# Reading the interface between a minibinder and a prolyl isomerase

A tyrosine on a target loop offers a binder both an aromatic ring to lean on and a hydroxyl for hydrogen bonding. It belongs to a peptidyl-prolyl cis-trans isomerase from Chloroflexota, at a site that mixes hydrophobic and charged side chains.

Target sequence: MTTLLSCSSEVSFEKEAKDTEKTTSEIPTNVNCKNDSYPEEAPKFGNNSEIPYSPLNENLKVIDLKKGTGAEVITDDKVIVHYTGWLEDGCIFDSSYIKGKTASFRIGRQRVIKGWDEGIPGMKIGGIRRLEIGSKFAYGEEGISGTVPENATLIFIVELIDIKRLVQK

Starting minibinder, 75 residues: MTDKEKFKKYYLEFFKKEKGDGFTEASEEVARKGFEKLSNGEKPSKLQIMWALRIAEDFNPELLKLTLKLLKRFQ

A model of the two together, with the target as the first chain:
Amino acid sequence: MTTLLSCSSEVSFEKEAKDTEKTTSEIPTNVNCKNDSYPEEAPKFGNNSEIPYSPLNENLKVIDLKKGTGAEVITDDKVIVHYTGWLEDGCIFDSSYIKGKTASFRIGRQRVIKGWDEGIPGMKIGGIRRLEIGSKFAYGEEGISGTVPENATLIFIVELIDIKRLVQK
Amino acid sequence: MTDKEKFKKYYLEFFKKEKGDGFTEASEEVARKGFEKLSNGEKPSKLQIMWALRIAEDFNPELLKLTLKLLKRFQ
Repeated sequence: MTTLLSCSSEVSFEKEAKDTEKTTSEIPTNVNCKNDSYPEEAPKFGNNSEIPYSPLNENLKVIDLKKGTGAEVITDDKVIVHYTGWLEDGCIFDSSYIKGKTASFRIGRQRVIKGWDEGIPGMKIGGIRRLEIGSKFAYGEEGISGTVPENATLIFIVELIDIKRLVQK
Repeated sequence: MTDKEKFKKYYLEFFKKEKGDGFTEASEEVARKGFEKLSNGEKPSKLQIMWALRIAEDFNPELLKLTLKLLKRFQ
């Protein structure tokens, strides 16, 4: 019932407002946030302005929150991950933790946004990486109506669970 | 079946399978809107076209062929 409250231009606050009707306000909230469904034990957004990212380019900054110890991701690997994606204000727009199961993606084959294809290689199994991805490496000027605003910078935390690499080189 | 009926059948088959494999929910949402517009004779956005083609290429060669055919009608 608190769905209208966590989004928008405010970085820190939240007020509890109860909306008892299914009709949202006529002033649109920009996106539907999934924060109410997010498990308590899943990774936290934290304070993005204080994260000491290492830039890879103008549209991609990363930092390892935890270094893995196993095999290292290379292009063409199928990675098994848990992930959460946030807007800059902490609104969750996508998360595998909400579904309670991992997801898998092939890296380097445009099956994920460019920020993932360029930002996930080099992770090792067991690692956790935080990514800040400019809109050109994500969903661009258009965004996704109701989910990701136009020109949105996205923040991800990706936990690498496993790599499926059946055919080596 | 007509090409229009096949197109709708094929892209709906992708969205009926269990999610979390191959593409993120956000990217699948973009593609779904693109397929829906094409099914309705409407021109999808550039982003919707891109993700629809990525999914069609991965999922079903006949869906890819039909998607490209429908897109040519807006050229």

All structures here are modelled, and every effect on binding is a computed judgment of the interface rather than a measurement. Each round makes one edit to the parent, the best binder so far.

## Round 1

What happens when a binder loop takes the edit Gly20 to Ala?

Prediction: The edit is expected to destabilize the complex. Glycine's backbone hydrogen-bonds to that of target Ser104, whereas alanine only grazes target Lys101, Thr102 and Ser104. The bond may need a backbone shape that glycine adopts more easily.

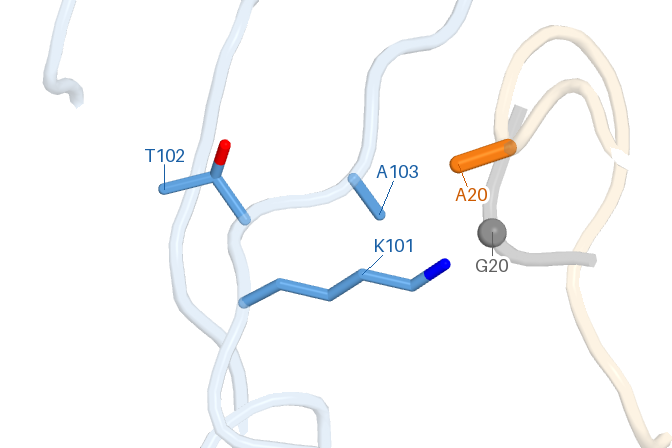
Gly20 to Ala, with the old residue in gray, the new in orange, and target Lys101, Thr102 and Ala103 in blue. These views use one predicted model apiece and draw its polar contacts as dashes; the description keeps to bonds found in a majority of the models.

## Round 2

How does Thr24 to Tyr fare in the same loop?

Prediction: It is predicted to be very harmful. Threonine rests against target Phe105, while the tyrosine variant cannot be placed reliably. The ring may be too bulky, though there are no new contacts to confirm this.

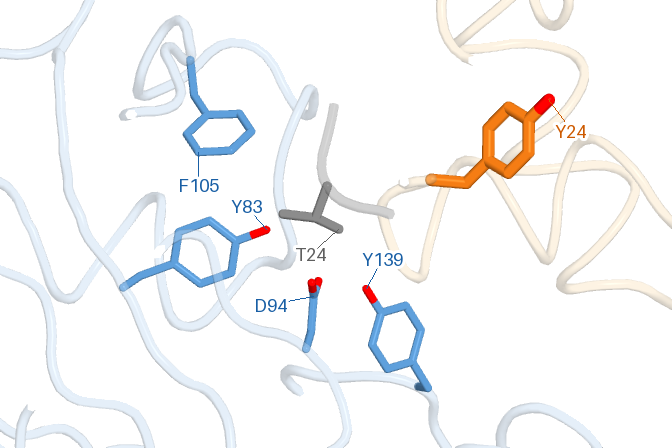
Thr24 to Tyr, laid onto the parent's pose, with target Tyr83, Asp94, Phe105 and Tyr139.

## Round 3

What does lengthening a loop acid, Asp21 to Glu, do?

Prediction: It is expected to stabilize the complex, and Glu21 is carried forward. Aspartate forms a salt bridge with target Lys78 and a hydrogen bond with target Ser104. Glutamate only brushes them, so the contacts do not explain the gain.

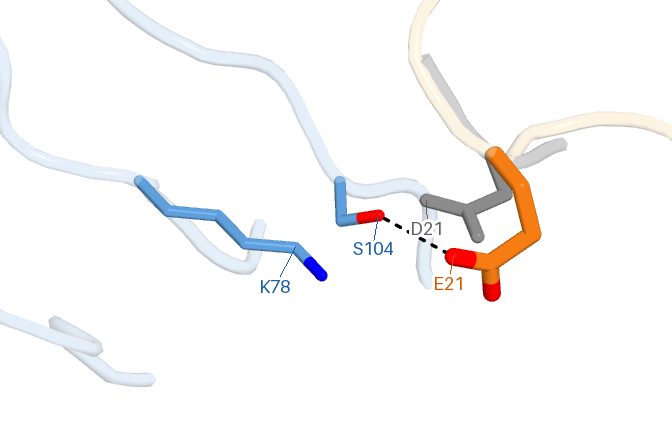
Asp21 to Glu, with target Lys78 and Ser104.

## Round 4

What follows from Lys46 to Glu, a charge reversal in helix 3?

Prediction: The reversal is predicted to be harmful. Either side chain makes only glancing contact with target Glu142, but placing a negative charge near that acid plausibly turns attraction into repulsion.

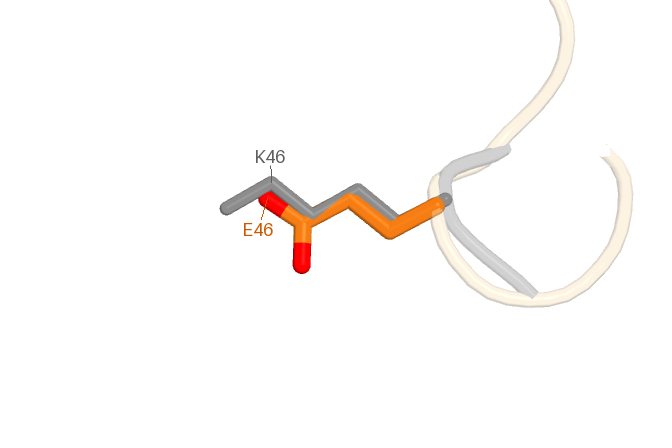
Lys46 to Glu, with no target residue close enough to draw.

## Round 5

How does the complex respond to Gln48 to His, also in helix 3?

Prediction: The edit is predicted to destabilize it greatly. Glutamine skims target Glu142, and histidine gains a hydrogen bond to it. However, binder Thr24 trades target Phe105 for Trp116, and binder Ser27 loses its backbone hydrogen bond to target Tyr139. These shifts may outweigh the new bond.

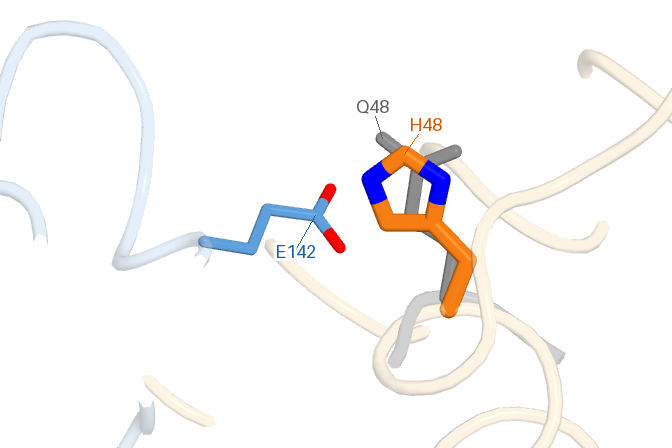
Gln48 to His, with target Glu142.

## Round 6

What is the effect of Lys33 to Arg in helix 2?

Prediction: Arginine is predicted to be helpful and joins the parent. Lysine scarcely reaches target Ser145, while arginine hydrogen-bonds to its backbone. The longer side chain and its guanidinium donors probably bridge the gap.

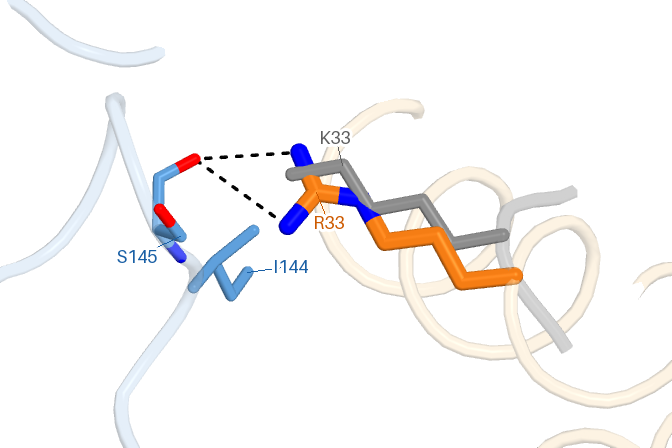
Lys33 to Arg, with target Ile144 and Ser145.

## Round 7

What comes of Asp58 to Phe in helix 3?

Prediction: It is predicted to be harmless but no advance, so Asp58 stays. Aspartate lies against target Arg111 and forms a salt bridge with it. Phenylalanine keeps only the packing, and binder Glu57 also loses its bridge to that arginine. Contact between the ring and the cation may compensate.

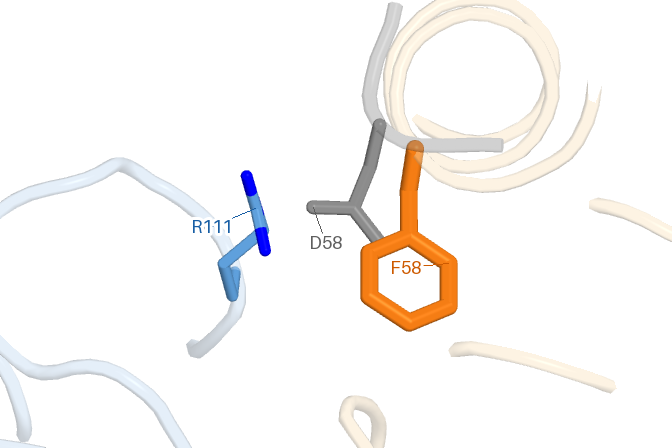
Asp58 to Phe, with target Arg111.

## Round 8

How does Leu47 to Pro play out near the start of helix 3?

Prediction: Proline is expected to destabilize the complex severely. Leucine nestles against target Tyr139 and Glu142, and the variant has no dependable pose. Proline likely gives up that packing and may also distort the helix.

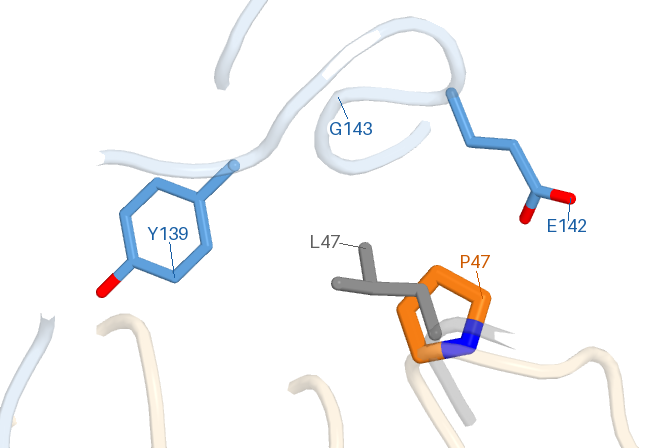
Leu47 to Pro, with target Tyr139, Glu142 and Gly143.

## Round 9

What happens when Glu25 to Gln neutralizes a charge in helix 2?

Prediction: The edit is predicted to be harmful. Glutamate forms salt bridges with target Lys34 and Lys99, despite sitting near the like charge of target Asp94. Glutamine lightly touches target Tyr83, Asp94 and Ser95, and binder Thr24 leaves target Phe105. The bridges seem worth more than relief from repulsion.

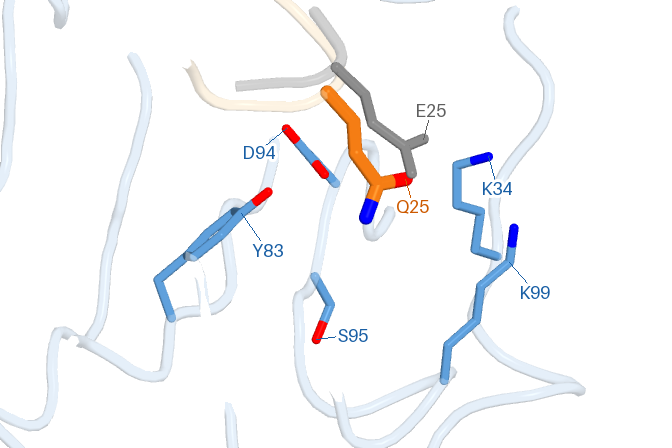
Glu25 to Gln, with target Lys34, Tyr83, Asp94, Ser95 and Lys99.

## Round 10

What does Leu47 to Tyr do in helix 3?

Prediction: It is predicted to be very harmful. Tyrosine still meets target Tyr139, but packs against target Gly140 instead of Glu142, and binder Glu57 loses its bridge to target Arg111. Together with proline, this suggests that leucine's particular size and shape matter.

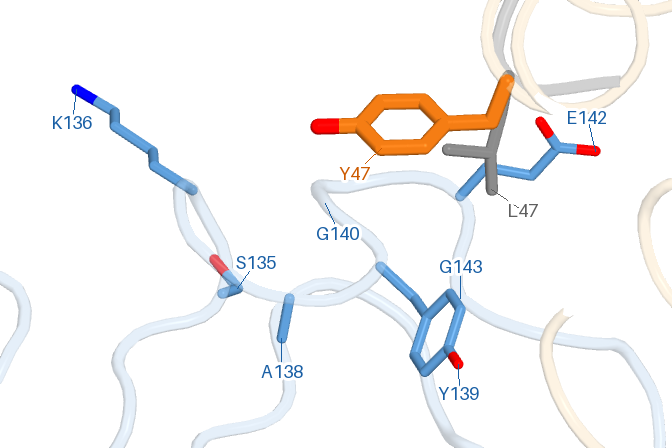
Leu47 to Tyr, with target residues including Tyr139, Gly140 and Glu142.

## Round 11

How does the loop edit Thr24 to Tyr fare with Glu21 and Arg33 in the parent?

Prediction: Once again it is predicted to destabilize the complex greatly. Here threonine touches target Phe105 and hydrogen-bonds to target Tyr139. Tyrosine instead lies against target Tyr83 and Val112, while binder Ala26 and Val30 lose their packing with target Phe93 and Tyr139, respectively. The ring appears to wedge helix 2 away.

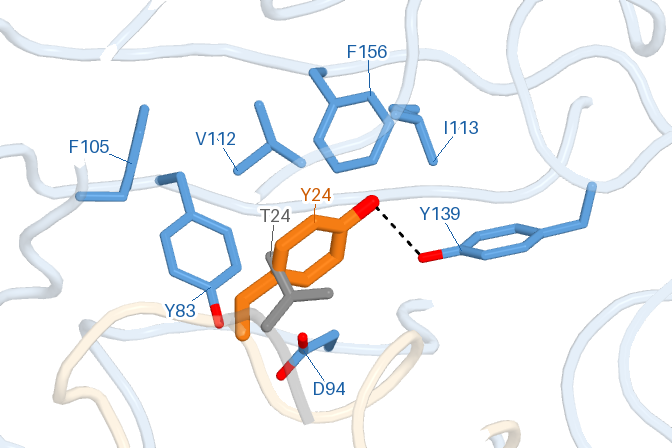
Thr24 to Tyr, with target residues including Tyr83, Phe105, Val112 and Tyr139.

## Round 12

What results from Trp51 to Glu in helix 3?

Prediction: Glutamate is expected to be highly harmful. Tryptophan spreads across target Arg111, Val112, Ile113 and Tyr139, and no convincing pose emerges without it. A small charged side chain presumably cannot cover this largely hydrophobic patch.

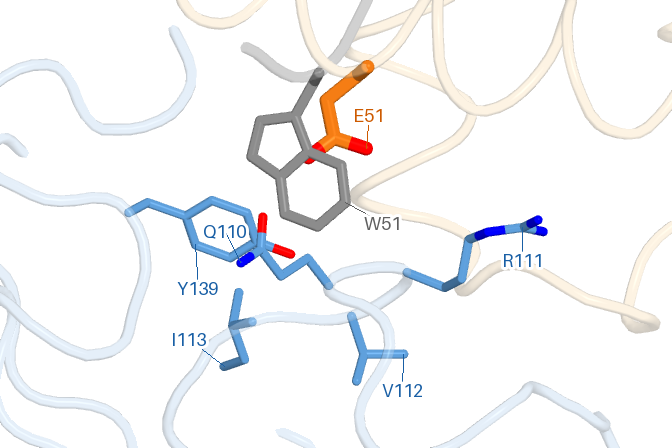
Trp51 to Glu, with target Gln110, Arg111, Val112, Ile113 and Tyr139.

## Round 13

One helical turn along, what does Arg54 to Leu do?

Prediction: It is predicted to destabilize the complex sharply. Arginine lies against target Gln110, whereas the leucine variant's placement is uncertain. This polar spot may need a long, flexible, polar partner.

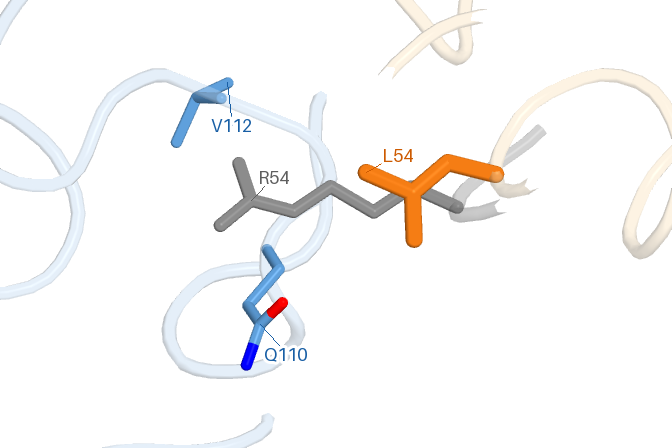
Arg54 to Leu, with target Gln110 and Val112.

## Round 14

What is the effect of Lys65 to Arg in helix 4?

Prediction: The edit is predicted to be helpful and is carried forward. Neither residue keeps a steady contact with the target. Binder Glu21 gains a hydrogen bond to the backbone of target Ser104, but how this edit would cause that is unclear.

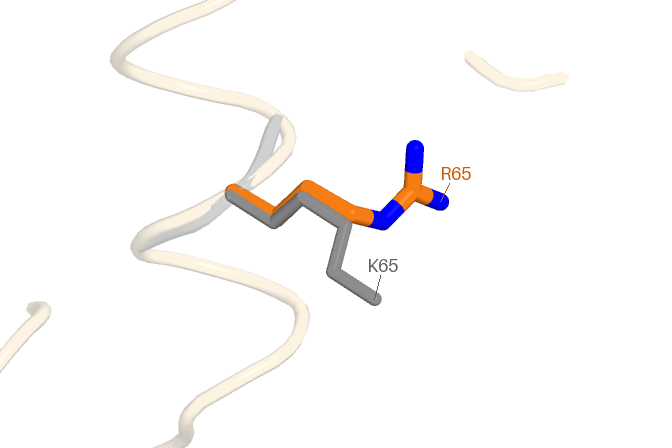
Lys65 to Arg, with no target residue near enough to show.

## Round 15

How does the loop edit Glu18 to Ile turn out?

Prediction: Isoleucine is predicted to be very harmful. Glutamate's salt bridge with target Lys101 disappears, and isoleucine finds no lasting partner. Binder Glu21 also loses its bond to the target Ser104 backbone, and binder Val30 leaves target Tyr139. The charge pair probably helps anchor the loop.

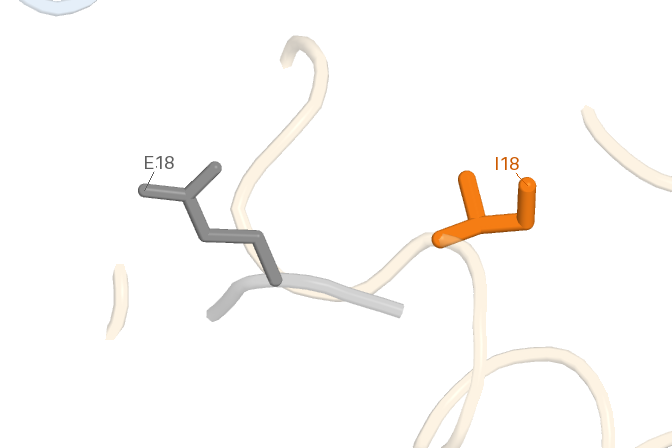
Glu18 to Ile, with the parent laid onto the new pose and no target residue close enough to draw.

## Round 16

What happens with Arg54 to Tyr in helix 3?

Prediction: The ring is expected to destabilize the complex greatly. Packing moves from target Gln110 to Arg111. Binder Glu25 and Ala26 gain backbone hydrogen bonds to target Asp94, but binder Glu21 loses its bonds to target Ser104. Like leucine, tyrosine may lack the reach or charge needed here.

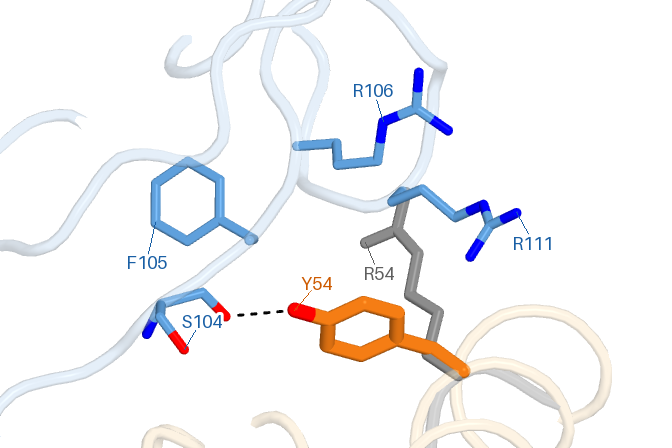
Arg54 to Tyr, with the parent laid onto the new pose, beside target Ser104, Phe105, Arg106 and Arg111.

## Round 17

What comes of Gln48 to Ile in the same helix?

Prediction: It is predicted to be highly harmful. Both residues merely skim target Glu142, so local contacts do not explain it. Elsewhere, binder Glu18 switches from target Lys101 to Arg111, and binder Thr24 from target Phe105 to Tyr83. As with histidine, replacing glutamine seems to change how the binder sits.

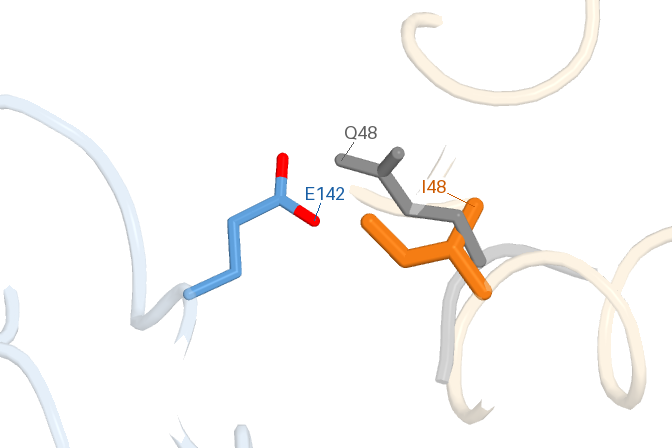
Gln48 to Ile, with the parent laid onto the new pose, beside target Glu142.

## The resulting design

The best design combines Asp21 to Glu, Lys33 to Arg and Lys65 to Arg. Its interface is modelled with confidence, and the edits together are predicted to stabilize the complex greatly relative to the start.

Final sequence: MTDKEKFKKYYLEFFKKEKGEGFTEASEEVARRGFEKLSNGEKPSKLQIMWALRIAEDFNPELLRLTLKLLKRFQ

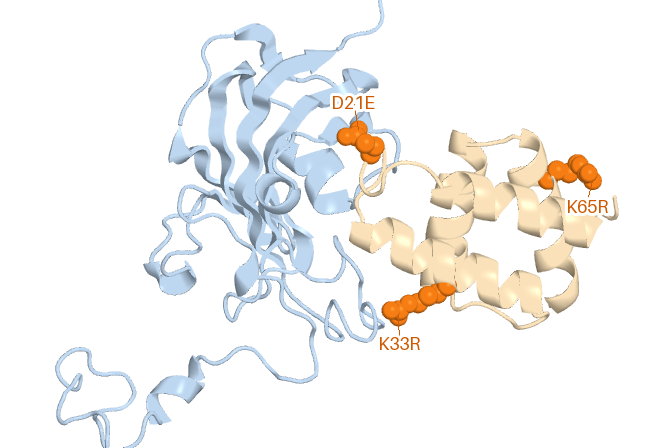
The whole final complex, with the target pale blue, the binder pale orange and the side chains that differ from the start as orange spheres.

## What this target wants

The predictions favor a closely fitted hydrophobic center around target Tyr139, with leucine at binder position 47, a broad tryptophan at 51 and a compact threonine at 24, which also meets target Phe105.

Around that center, they favor acids at binder positions 18 and 25, the first facing target Lys101 and the second target Lys34 and Lys99. Binder Gly20 and Glu21 suit the loop beside target Ser104. Arginine is preferred at binder position 33 for the target Ser145 backbone, at 54 beside target Gln110, and at 65 for no evident reason. Binder position 58 accepts either aspartate or phenylalanine against target Arg111.

The predictions argue against tyrosine at binder positions 24, 47 or 54, proline at 47, leucine at 54, glutamate at 46 or 51, and removing the charges at 18 and 25. They also favor keeping binder Gln48: even a residue that hardly meets the target can matter, and a new hydrogen bond need not repay contacts lost elsewhere.